Biochemist: The target is a peptidoglycan-binding domain-containing protein from Streptomyces, possibly just one domain of it: MSRGDQGPEVVELQQRLKEKWMYWGDLDGDYDRQVEDAVRQYQWENRIRTDRVGVYGPDTRRKLESETREP

The starting design is an antibody Fv: VH: EVQLQESGPGLVKPGGSLSLSCAASGFTFSSYEMSWVRQTPERGLEWVAYISKKGSSIYAPSTVKGRFTVSRDNAKNTLYLQMNSLTSEDTAVYYCAAKDDDKPGAFAYWGQGTLVTVSS VL: DIQMTQSPASLSASVGDRVTITCRASENINFYLAWYQQKPGKSPKLLVYNIDSLLEGVPSRFSGSGSGTDFSLTISSLQPEDFATYYCQHAGIGNITFGSGTKLEIK

Co-folded model of the target and the binder:
Amino acid sequence: MSRGDQGPEVVELQQRLKEKWMYWGDLDGDYDRQVEDAVRQYQWENRIRTDRVGVYGPDTRRKLESETREP
Amino acid sequence: EVQLQESGPGLVKPGGSLSLSCAASGFTFSSYEMSWVRQTPERGLEWVAYISKKGSSIYAPSTVKGRFTVSRDNAKNTLYLQMNSLTSEDTAVYYCAAKDDDKPGAFAYWGQGTLVTVSS
Amino acid sequence: DIQMTQSPASLSASVGDRVTITCRASENINFYLAWYQQKPGKSPKLLVYNIDSLLEGVPSRFSGSGSGTDFSLTISSLQPEDFATYYCQHAGIGNITFGSGTKLEIK
Repeated sequence: MSRGDQGPEVVELQQRLKEKWMYWGDLDGDYDRQVEDAVRQYQWENRIRTDRVGVYGPDTRRKLESETREP
Repeated sequence: EVQLQESGPGLVKPGGSLSLSCAASGFTFSSYEMSWVRQTPERGLEWVAYISKKGSSIYAPSTVKGRFTVSRDNAKNTLYLQMNSLTSEDTAVYYCAAKDDDKPGAFAYWGQGTLVTVSS
Repeated sequence: DIQMTQSPASLSASVGDRVTITCRASENINFYLAWYQQKPGKSPKLLVYNIDSLLEGVPSRFSGSGSGTDFSLTISSLQPEDFATYYCQHAGIGNITFGSGTKLEIK
């Protein structure tokens, strides 16, 4: 998932990033700049370099899901 | 010109409640996350409430959690703070503040502040 | 929760001086450090966001720097209007935290 995506999978991402205190915005299902910045920060702190910066790819997803609860 | 103006009565007895409001103008209010920040000489600046653009997410520190409730009415360009179970520790100047997405983590606009006094 | 330790608590300086105010975080932080100026009876005014980004309209004599746990605000040539209290601020993991402030006074 990346900038411009919409839908329930983005809501789940927003909820998981909110649990990590990386995302404080609305749970509106819009992968906007604020979501992109939160993903970038998460990747930086967790040394995730295999996914594109700011893109919620497989390695970023695996790590975030391992640390957060399913909404 | 961006303006934030706090309003609300300034005096309440311990155990009481008080509502603050903050009127916004000069910008698209619904595009900004909002916060309440209070200040005393002895404790400095302290964040006490934070609300997302549409109001679907709210946050508060443990010092006021359960007693303070932030809300917003985007149709009226107004931010609110409901304060309950007040003690003398809640005496402070209360500011409303706006977060600009282009300035991550920072409050770009502040109101003038309103003094809340909790005293017997 | 991240603690922000700001030093010095007060500083005396003369017009024209170079001054540096520091802020230390209890843990590594990233791009979410800001600096505010506050004059007596006024609300805080944002000067610097994201560690080193100067807000439009803020004089170029102000600069922010730092990384990890150590951050600084520098005024390269102090002017009469710069006598104020300065606060650092971080927004991050579970909290929004302000430093205790540095009062910059005329010598």

How does it sit?

Structural biologist: All structures and binding effects here are model predictions, not experimental findings. Numbering is sequential along each chain, and residues not marked heavy or light are the target's. Heavy CDR-H2 grips the loop around Asp26, while heavy Trp47, heavy Tyr50, heavy Tyr59 and light Ile96 pack around Trp24. CDR-H3 and CDR-L1 meet a helix running from Arg33 past Trp44.

Biochemist: What does heavy S57R + light G92A do?

Structural biologist: Heavy Ser57 hydrogen-bonds to Lys18 and the Gly25 backbone; light Gly92 grazes Trp21 and Trp24. The mutant is predicted to be damaging, so the starting design remains the parent sequence, our best so far. No reliable pose emerges, though arginine beside Lys18 might be repelled.

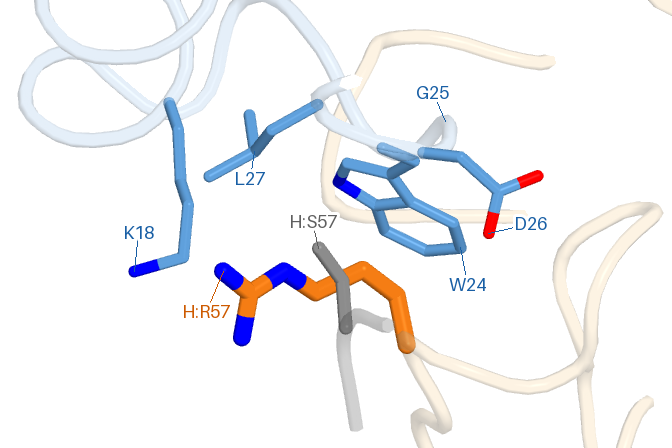
Heavy S57R near Lys18 and Gly25, with old side chains gray, new ones orange and target residues blue. Each close-up shows one of several predicted models, with close polar atoms joined by dashes; the text counts only contacts that most of the models share.

Biochemist: And heavy G55A + Y59A?

Structural biologist: Heavy Gly55 brushes Asp26, and heavy Tyr59 lies against Lys18, Trp21 and Trp24. The pair is predicted to be tolerated, without gain, and is not kept. Heavy Ala59 retains only Trp24, suggesting that the ring is not essential.

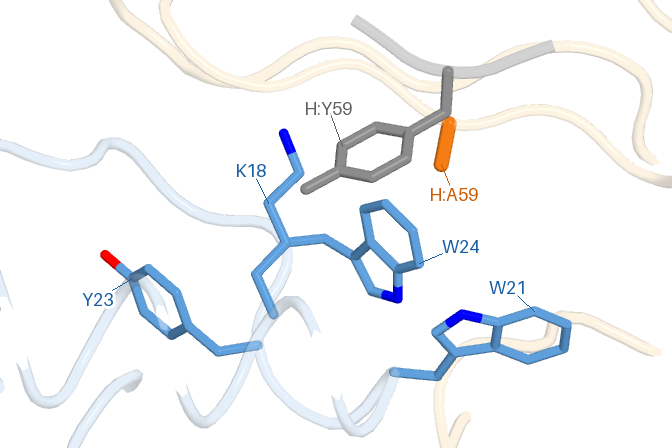
Heavy Y59A beside Lys18, Trp21 and Trp24.

Biochemist: What about heavy Y59R + light G94R?

Structural biologist: Heavy Tyr59 has those same contacts, while light Gly94 skims Trp21 and Trp24. Predicted affinity rises, and both mutations enter the parent sequence. Heavy Arg59 still packs on Trp24, and light Arg94 rests against Trp21. Arginine suits aromatic faces, which may outweigh the positive charge now near Lys18.

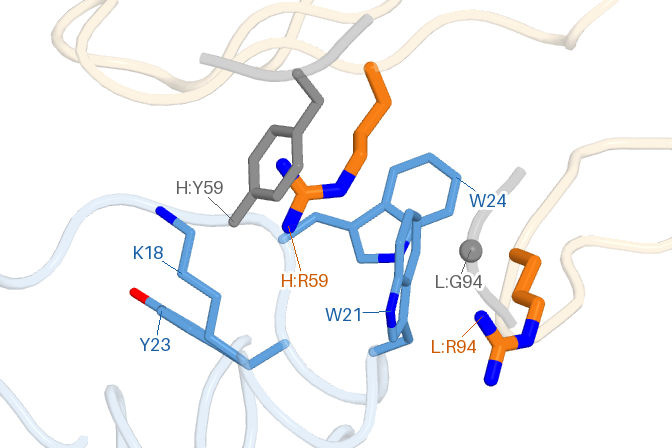
Heavy Y59R + light G94R around Lys18, Trp21 and Trp24.

Biochemist: How does heavy D102N + light N95H fare?

Structural biologist: Heavy Asp102 forms a salt bridge with Arg33; light Asn95 hardly reaches Trp24. Predicted affinity is about unchanged, and the parent sequence stays. The bridge disappears and the histidine adds no real contact, so that charge pair may contribute little.

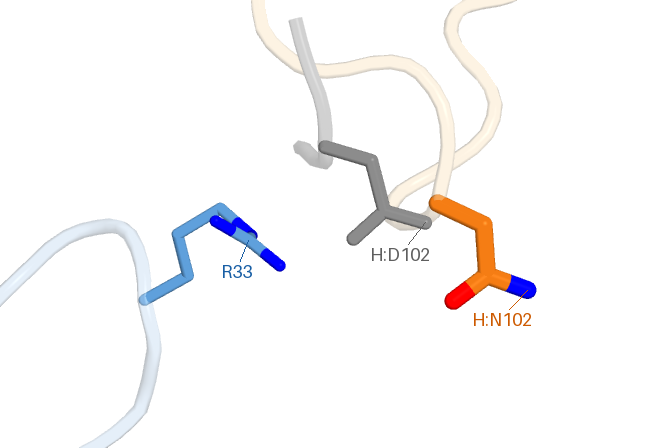
Heavy D102N beside Arg33.

Biochemist: Heavy G55S + light Y32W?

Structural biologist: Heavy Gly55 is marginal to Asp26, whereas light Tyr32 packs against Asp37 and hydrogen-bonds to its backbone. This is expected to reduce affinity, so neither is retained. The tryptophan contacts Asp37 and Gln41 without that bond, and heavy Ser57 loses its bond to Lys18. Added packing may not repay the polar losses.

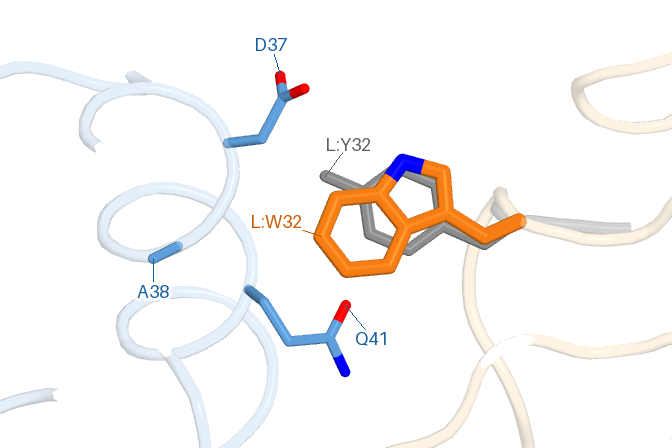
Light Y32W near Asp37 and Gln41.

Biochemist: What happens with heavy S56N + D102R?

Structural biologist: Heavy Ser56 holds Asp26 through both backbone and hydroxyl, and heavy Asp102 pairs with Arg33. The mutant is predicted to impair binding and is dropped. The asparagine keeps only the backbone bond, while the arginine lies against similarly charged Arg33. Either could be responsible.

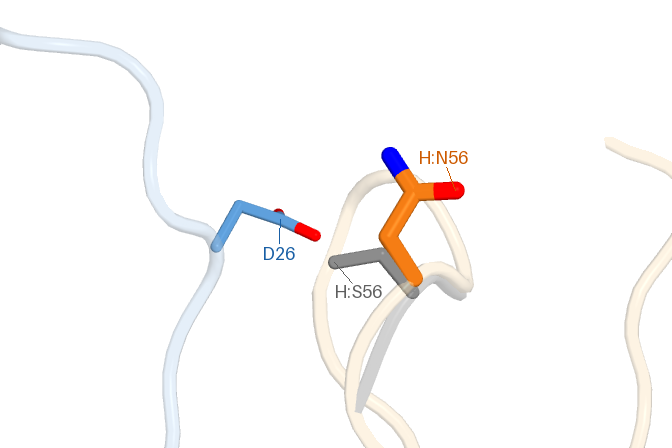
Heavy S56N beside Asp26.

Biochemist: And heavy E33D + R59Y?

Structural biologist: Heavy Glu33 hydrogen-bonds to Gln34; heavy Arg59 sits on Trp24, close to Lys18. The combination is predicted to be advantageous, and both are adopted. The shorter aspartate keeps Gln34, which heavy Lys53 now also bonds. The restored tyrosine packs on Lys18, Trp21 and Trp24 and bonds to the Tyr23 backbone. Relieving charge repulsion plausibly helps.

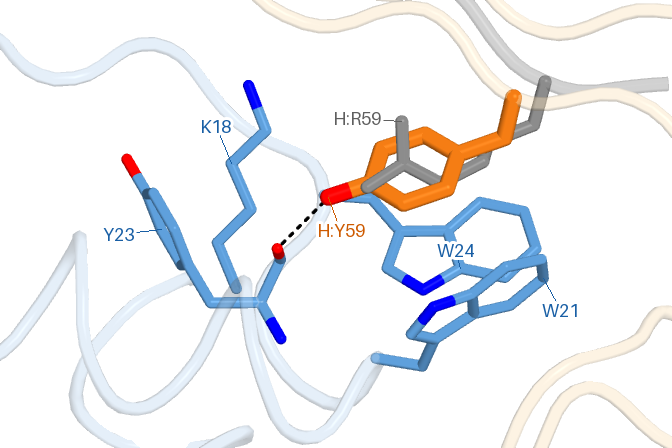
Heavy R59Y among Lys18, Trp21, Tyr23 and Trp24.

Biochemist: What of light G92Y + I93R?

Structural biologist: Light Gly92 now has no stable contact, and light Ile93 only grazes Lys20, Met22, Gln41 and Glu45. These are expected to enhance affinity and join the parent sequence. The tyrosine packs against Gln41 and Trp44. The arginine, despite nearby Lys20, forms a salt bridge with Glu45, and its backbone bonds to Trp24. Together they seem to engage underused surface.

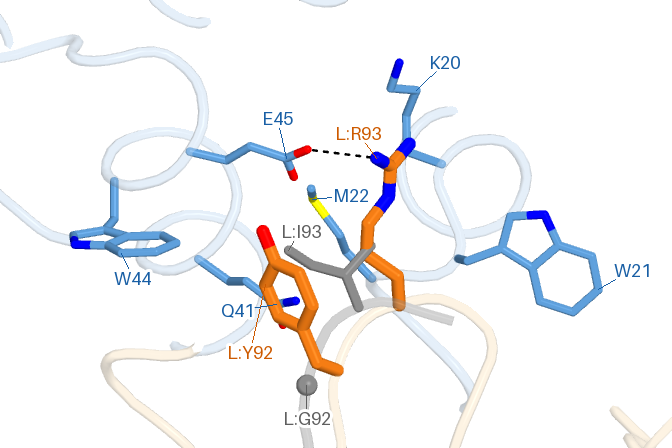
Light G92Y + I93R near Lys20, Gln41, Trp44 and Glu45.

Biochemist: Heavy S57Q + light F31Y?

Structural biologist: Heavy Ser57 bonds to Lys18 and the Gly25 backbone; light Phe31 now leans on Arg40 and Trp44. The pair is predicted to improve binding and is carried forward. The glutamine keeps the Lys18 bond and packs against Lys18 and Gly25, while the tyrosine retains only Arg40. A longer, neutral acceptor may suit the lysine, though neither mutation is isolated.

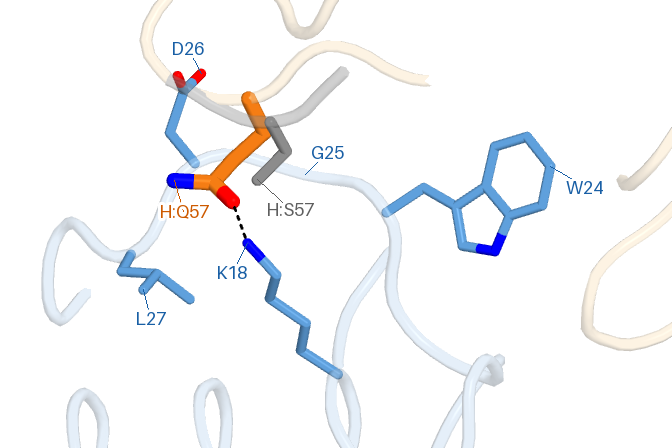
Heavy S57Q near Lys18 and Gly25.

Biochemist: How about heavy Q57I + Y59T?

Structural biologist: Heavy Gln57 has the contacts just described, and heavy Tyr59 covers Trp21 and Trp24. Predicted affinity falls, leaving the parent sequence unchanged. The threonine still touches both tryptophans. The isoleucine packs on Lys18, Gly25 and Leu27 but cannot hydrogen-bond to the lysine, a plausible cost.

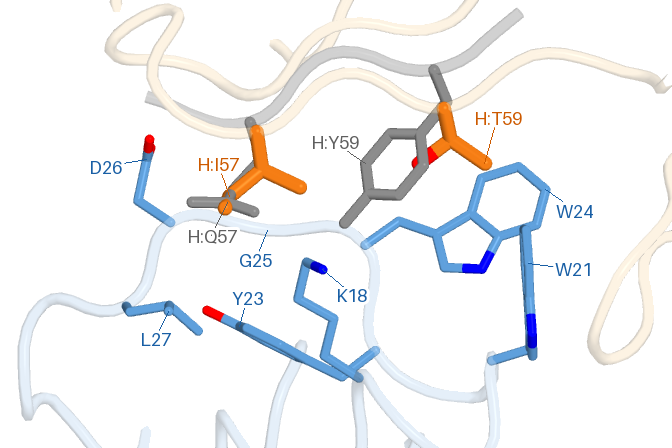
Heavy Q57I + Y59T near Lys18, Trp21, Trp24 and Leu27.

Biochemist: And heavy G55R + light N30K?

Structural biologist: Heavy Gly55 skirts Asp26, and light Asn30 rests on Trp44. The mutant is predicted to be damaging and is set aside. Both new residues make much the same contacts, but heavy Ser52 loses packing on Asp26, and heavy Asp33 lies near that like charge. The grip on the loop may be disturbed.

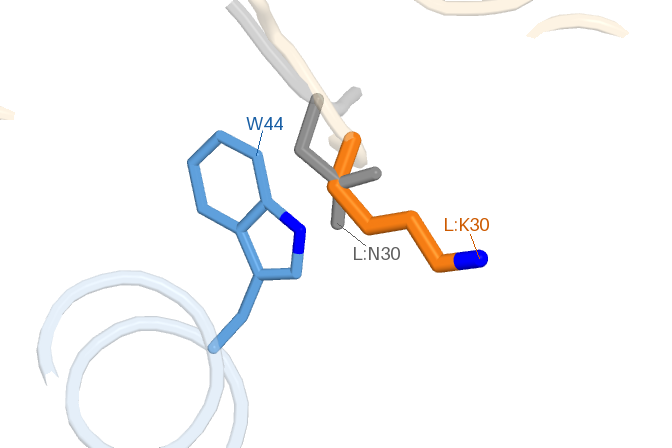
Light N30K beside Trp44.

Biochemist: What does heavy D101Y + light R94W do?

Structural biologist: Heavy Asp101 packs on Arg33, near the like-charged Asp32; light Arg94 lies on Trp21. Reduced affinity is expected, so both are discarded. The tyrosine contacts Arg33 and Gln34, and the tryptophan spreads across Lys18, Trp21 and Trp24. However, heavy Trp47, Ser52 and Gln57 all lose packing, so the extra bulk may displace established contacts.

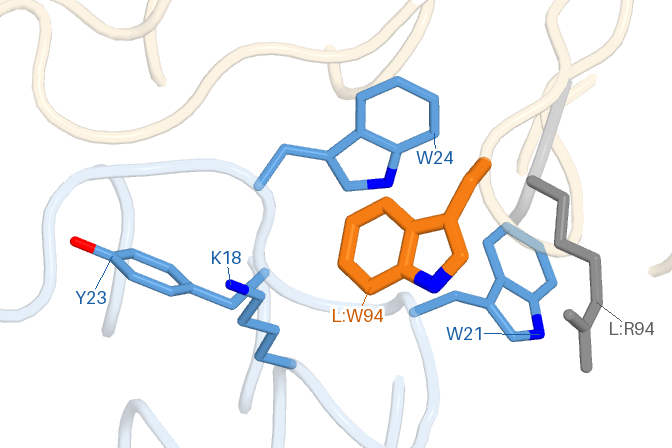
Light R94W among Lys18, Trp21 and Trp24.

Biochemist: Heavy S52I + light Y92F?

Structural biologist: Heavy Ser52 nestles against Gly25 and Asp26, bonding to the latter. Light Tyr92 now packs against and hydrogen-bonds to Glu45. Predicted affinity falls sharply, and the parent sequence stands. There is no dependable pose to interpret, but each mutation removes a hydroxyl serving an acidic partner.

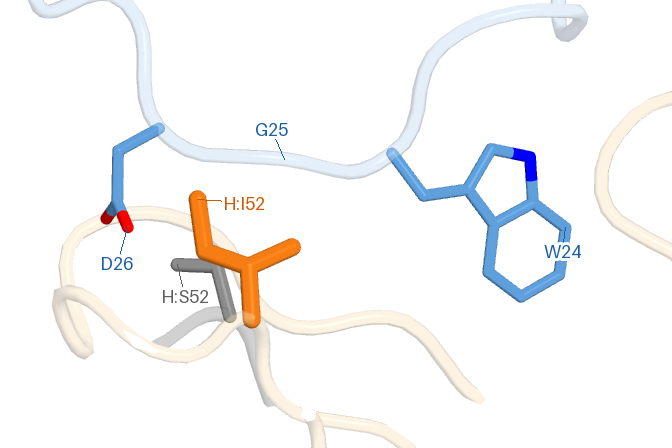
Heavy S52I, laid onto the parent sequence's pose, near Gly25 and Asp26.

Biochemist: What about heavy S56Q + light Y92E?

Structural biologist: Heavy Ser56 bonds twice to Asp26, and light Tyr92 bonds to Glu45. This is predicted to impair binding severely and is not kept. The glutamine abandons Asp26 for Lys18, heavy Lys54 loses its salt bridge with Asp28, and the glutamate faces Glu45. A loosened loop and charge repulsion probably combine.

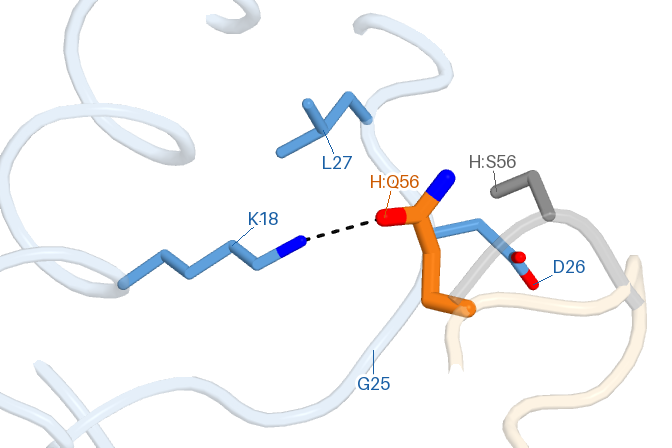
Heavy S56Q near Lys18 and Asp26.

Biochemist: And heavy S56I + light Y31K?

Structural biologist: Heavy Ser56 anchors Asp26, while light Tyr31 packs on Arg40. The pair is predicted to be highly damaging and is rejected. Without a trustworthy pose, I can only suggest that isoleucine leaves Asp26 short of a donor and that lysine repels Arg40.

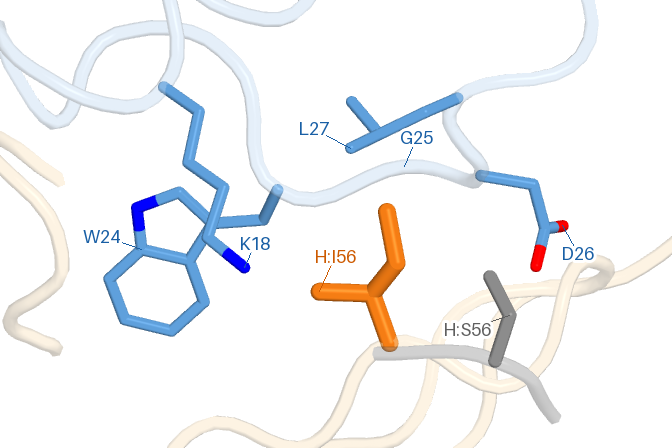
Heavy S56I, laid onto the parent sequence's pose, near Lys18 and Asp26.

Biochemist: How does heavy Q57T + light R93D fare?

Structural biologist: Heavy Gln57 bonds to Lys18 and packs on it and Gly25; light Arg93 holds Glu45 and Trp24. The mutant is expected to reduce affinity greatly, so the parent sequence stays. The threonine packs on Lys18 and Trp24 and bonds to the Gly25 backbone instead of Lys18. The aspartate merely brushes Trp21. Losing the Glu45 bridge probably contributes.

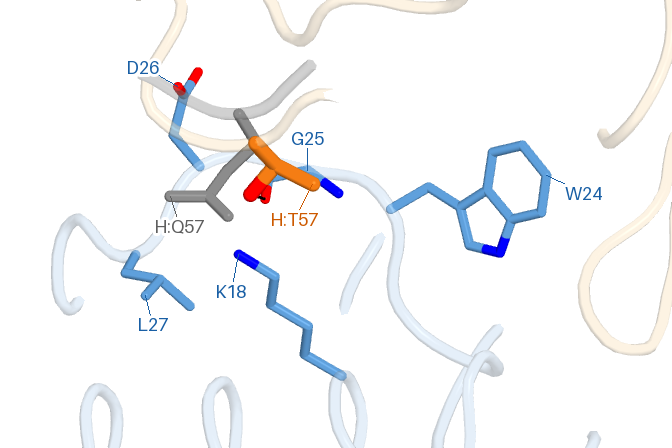
Heavy Q57T near Lys18, Trp24 and Gly25.

Biochemist: Which design is best overall?

Structural biologist: The one carrying heavy E33D + S57Q and light F31Y + G92Y + I93R + G94R. It is predicted to bind far better than the start, with a confidently modelled interface. Its sequence is: VH: EVQLQESGPGLVKPGGSLSLSCAASGFTFSSYDMSWVRQTPERGLEWVAYISKKGSQIYAPSTVKGRFTVSRDNAKNTLYLQMNSLTSEDTAVYYCAAKDDDKPGAFAYWGQGTLVTVSS VL: DIQMTQSPASLSASVGDRVTITCRASENINYYLAWYQQKPGKSPKLLVYNIDSLLEGVPSRFSGSGSGTDFSLTISSLQPEDFATYYCQHAYRRNITFGSGTKLEIK

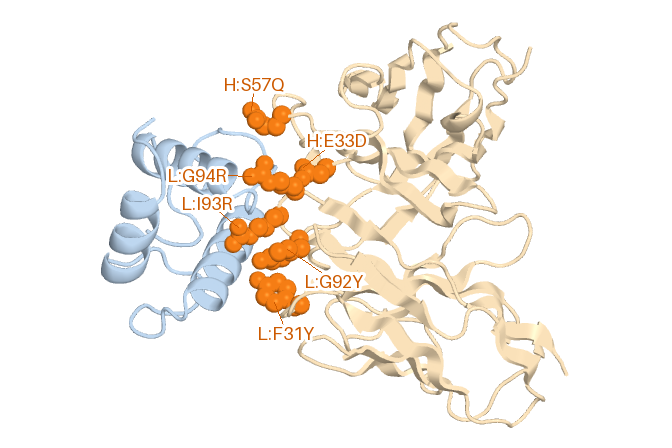
The final complex, with target pale blue, binder pale orange and side chains differing from the start as orange spheres.

Biochemist: So what does this target want?

Structural biologist: Mutations came in pairs, so individual roles are inferred. The predictions favor small hydroxyl side chains at heavy 52 and 56 for Asp26, heavy Lys54 for Asp28, and a neutral hydrogen-bonding partner for Lys18 at heavy 57, preferably glutamine. Trp24 wants its surround of heavy Trp47, heavy Tyr50 and light Ile96, with heavy 59 more flexible and light Arg94 covering Trp21. Along the helix, they favor heavy Asp33 for Gln34, tyrosines at light 31 and 32, and light Tyr92 and Arg93 for Glu45. They disfavor enlarging those serines, placing acids near Glu45, and adding bulk that costs existing contacts.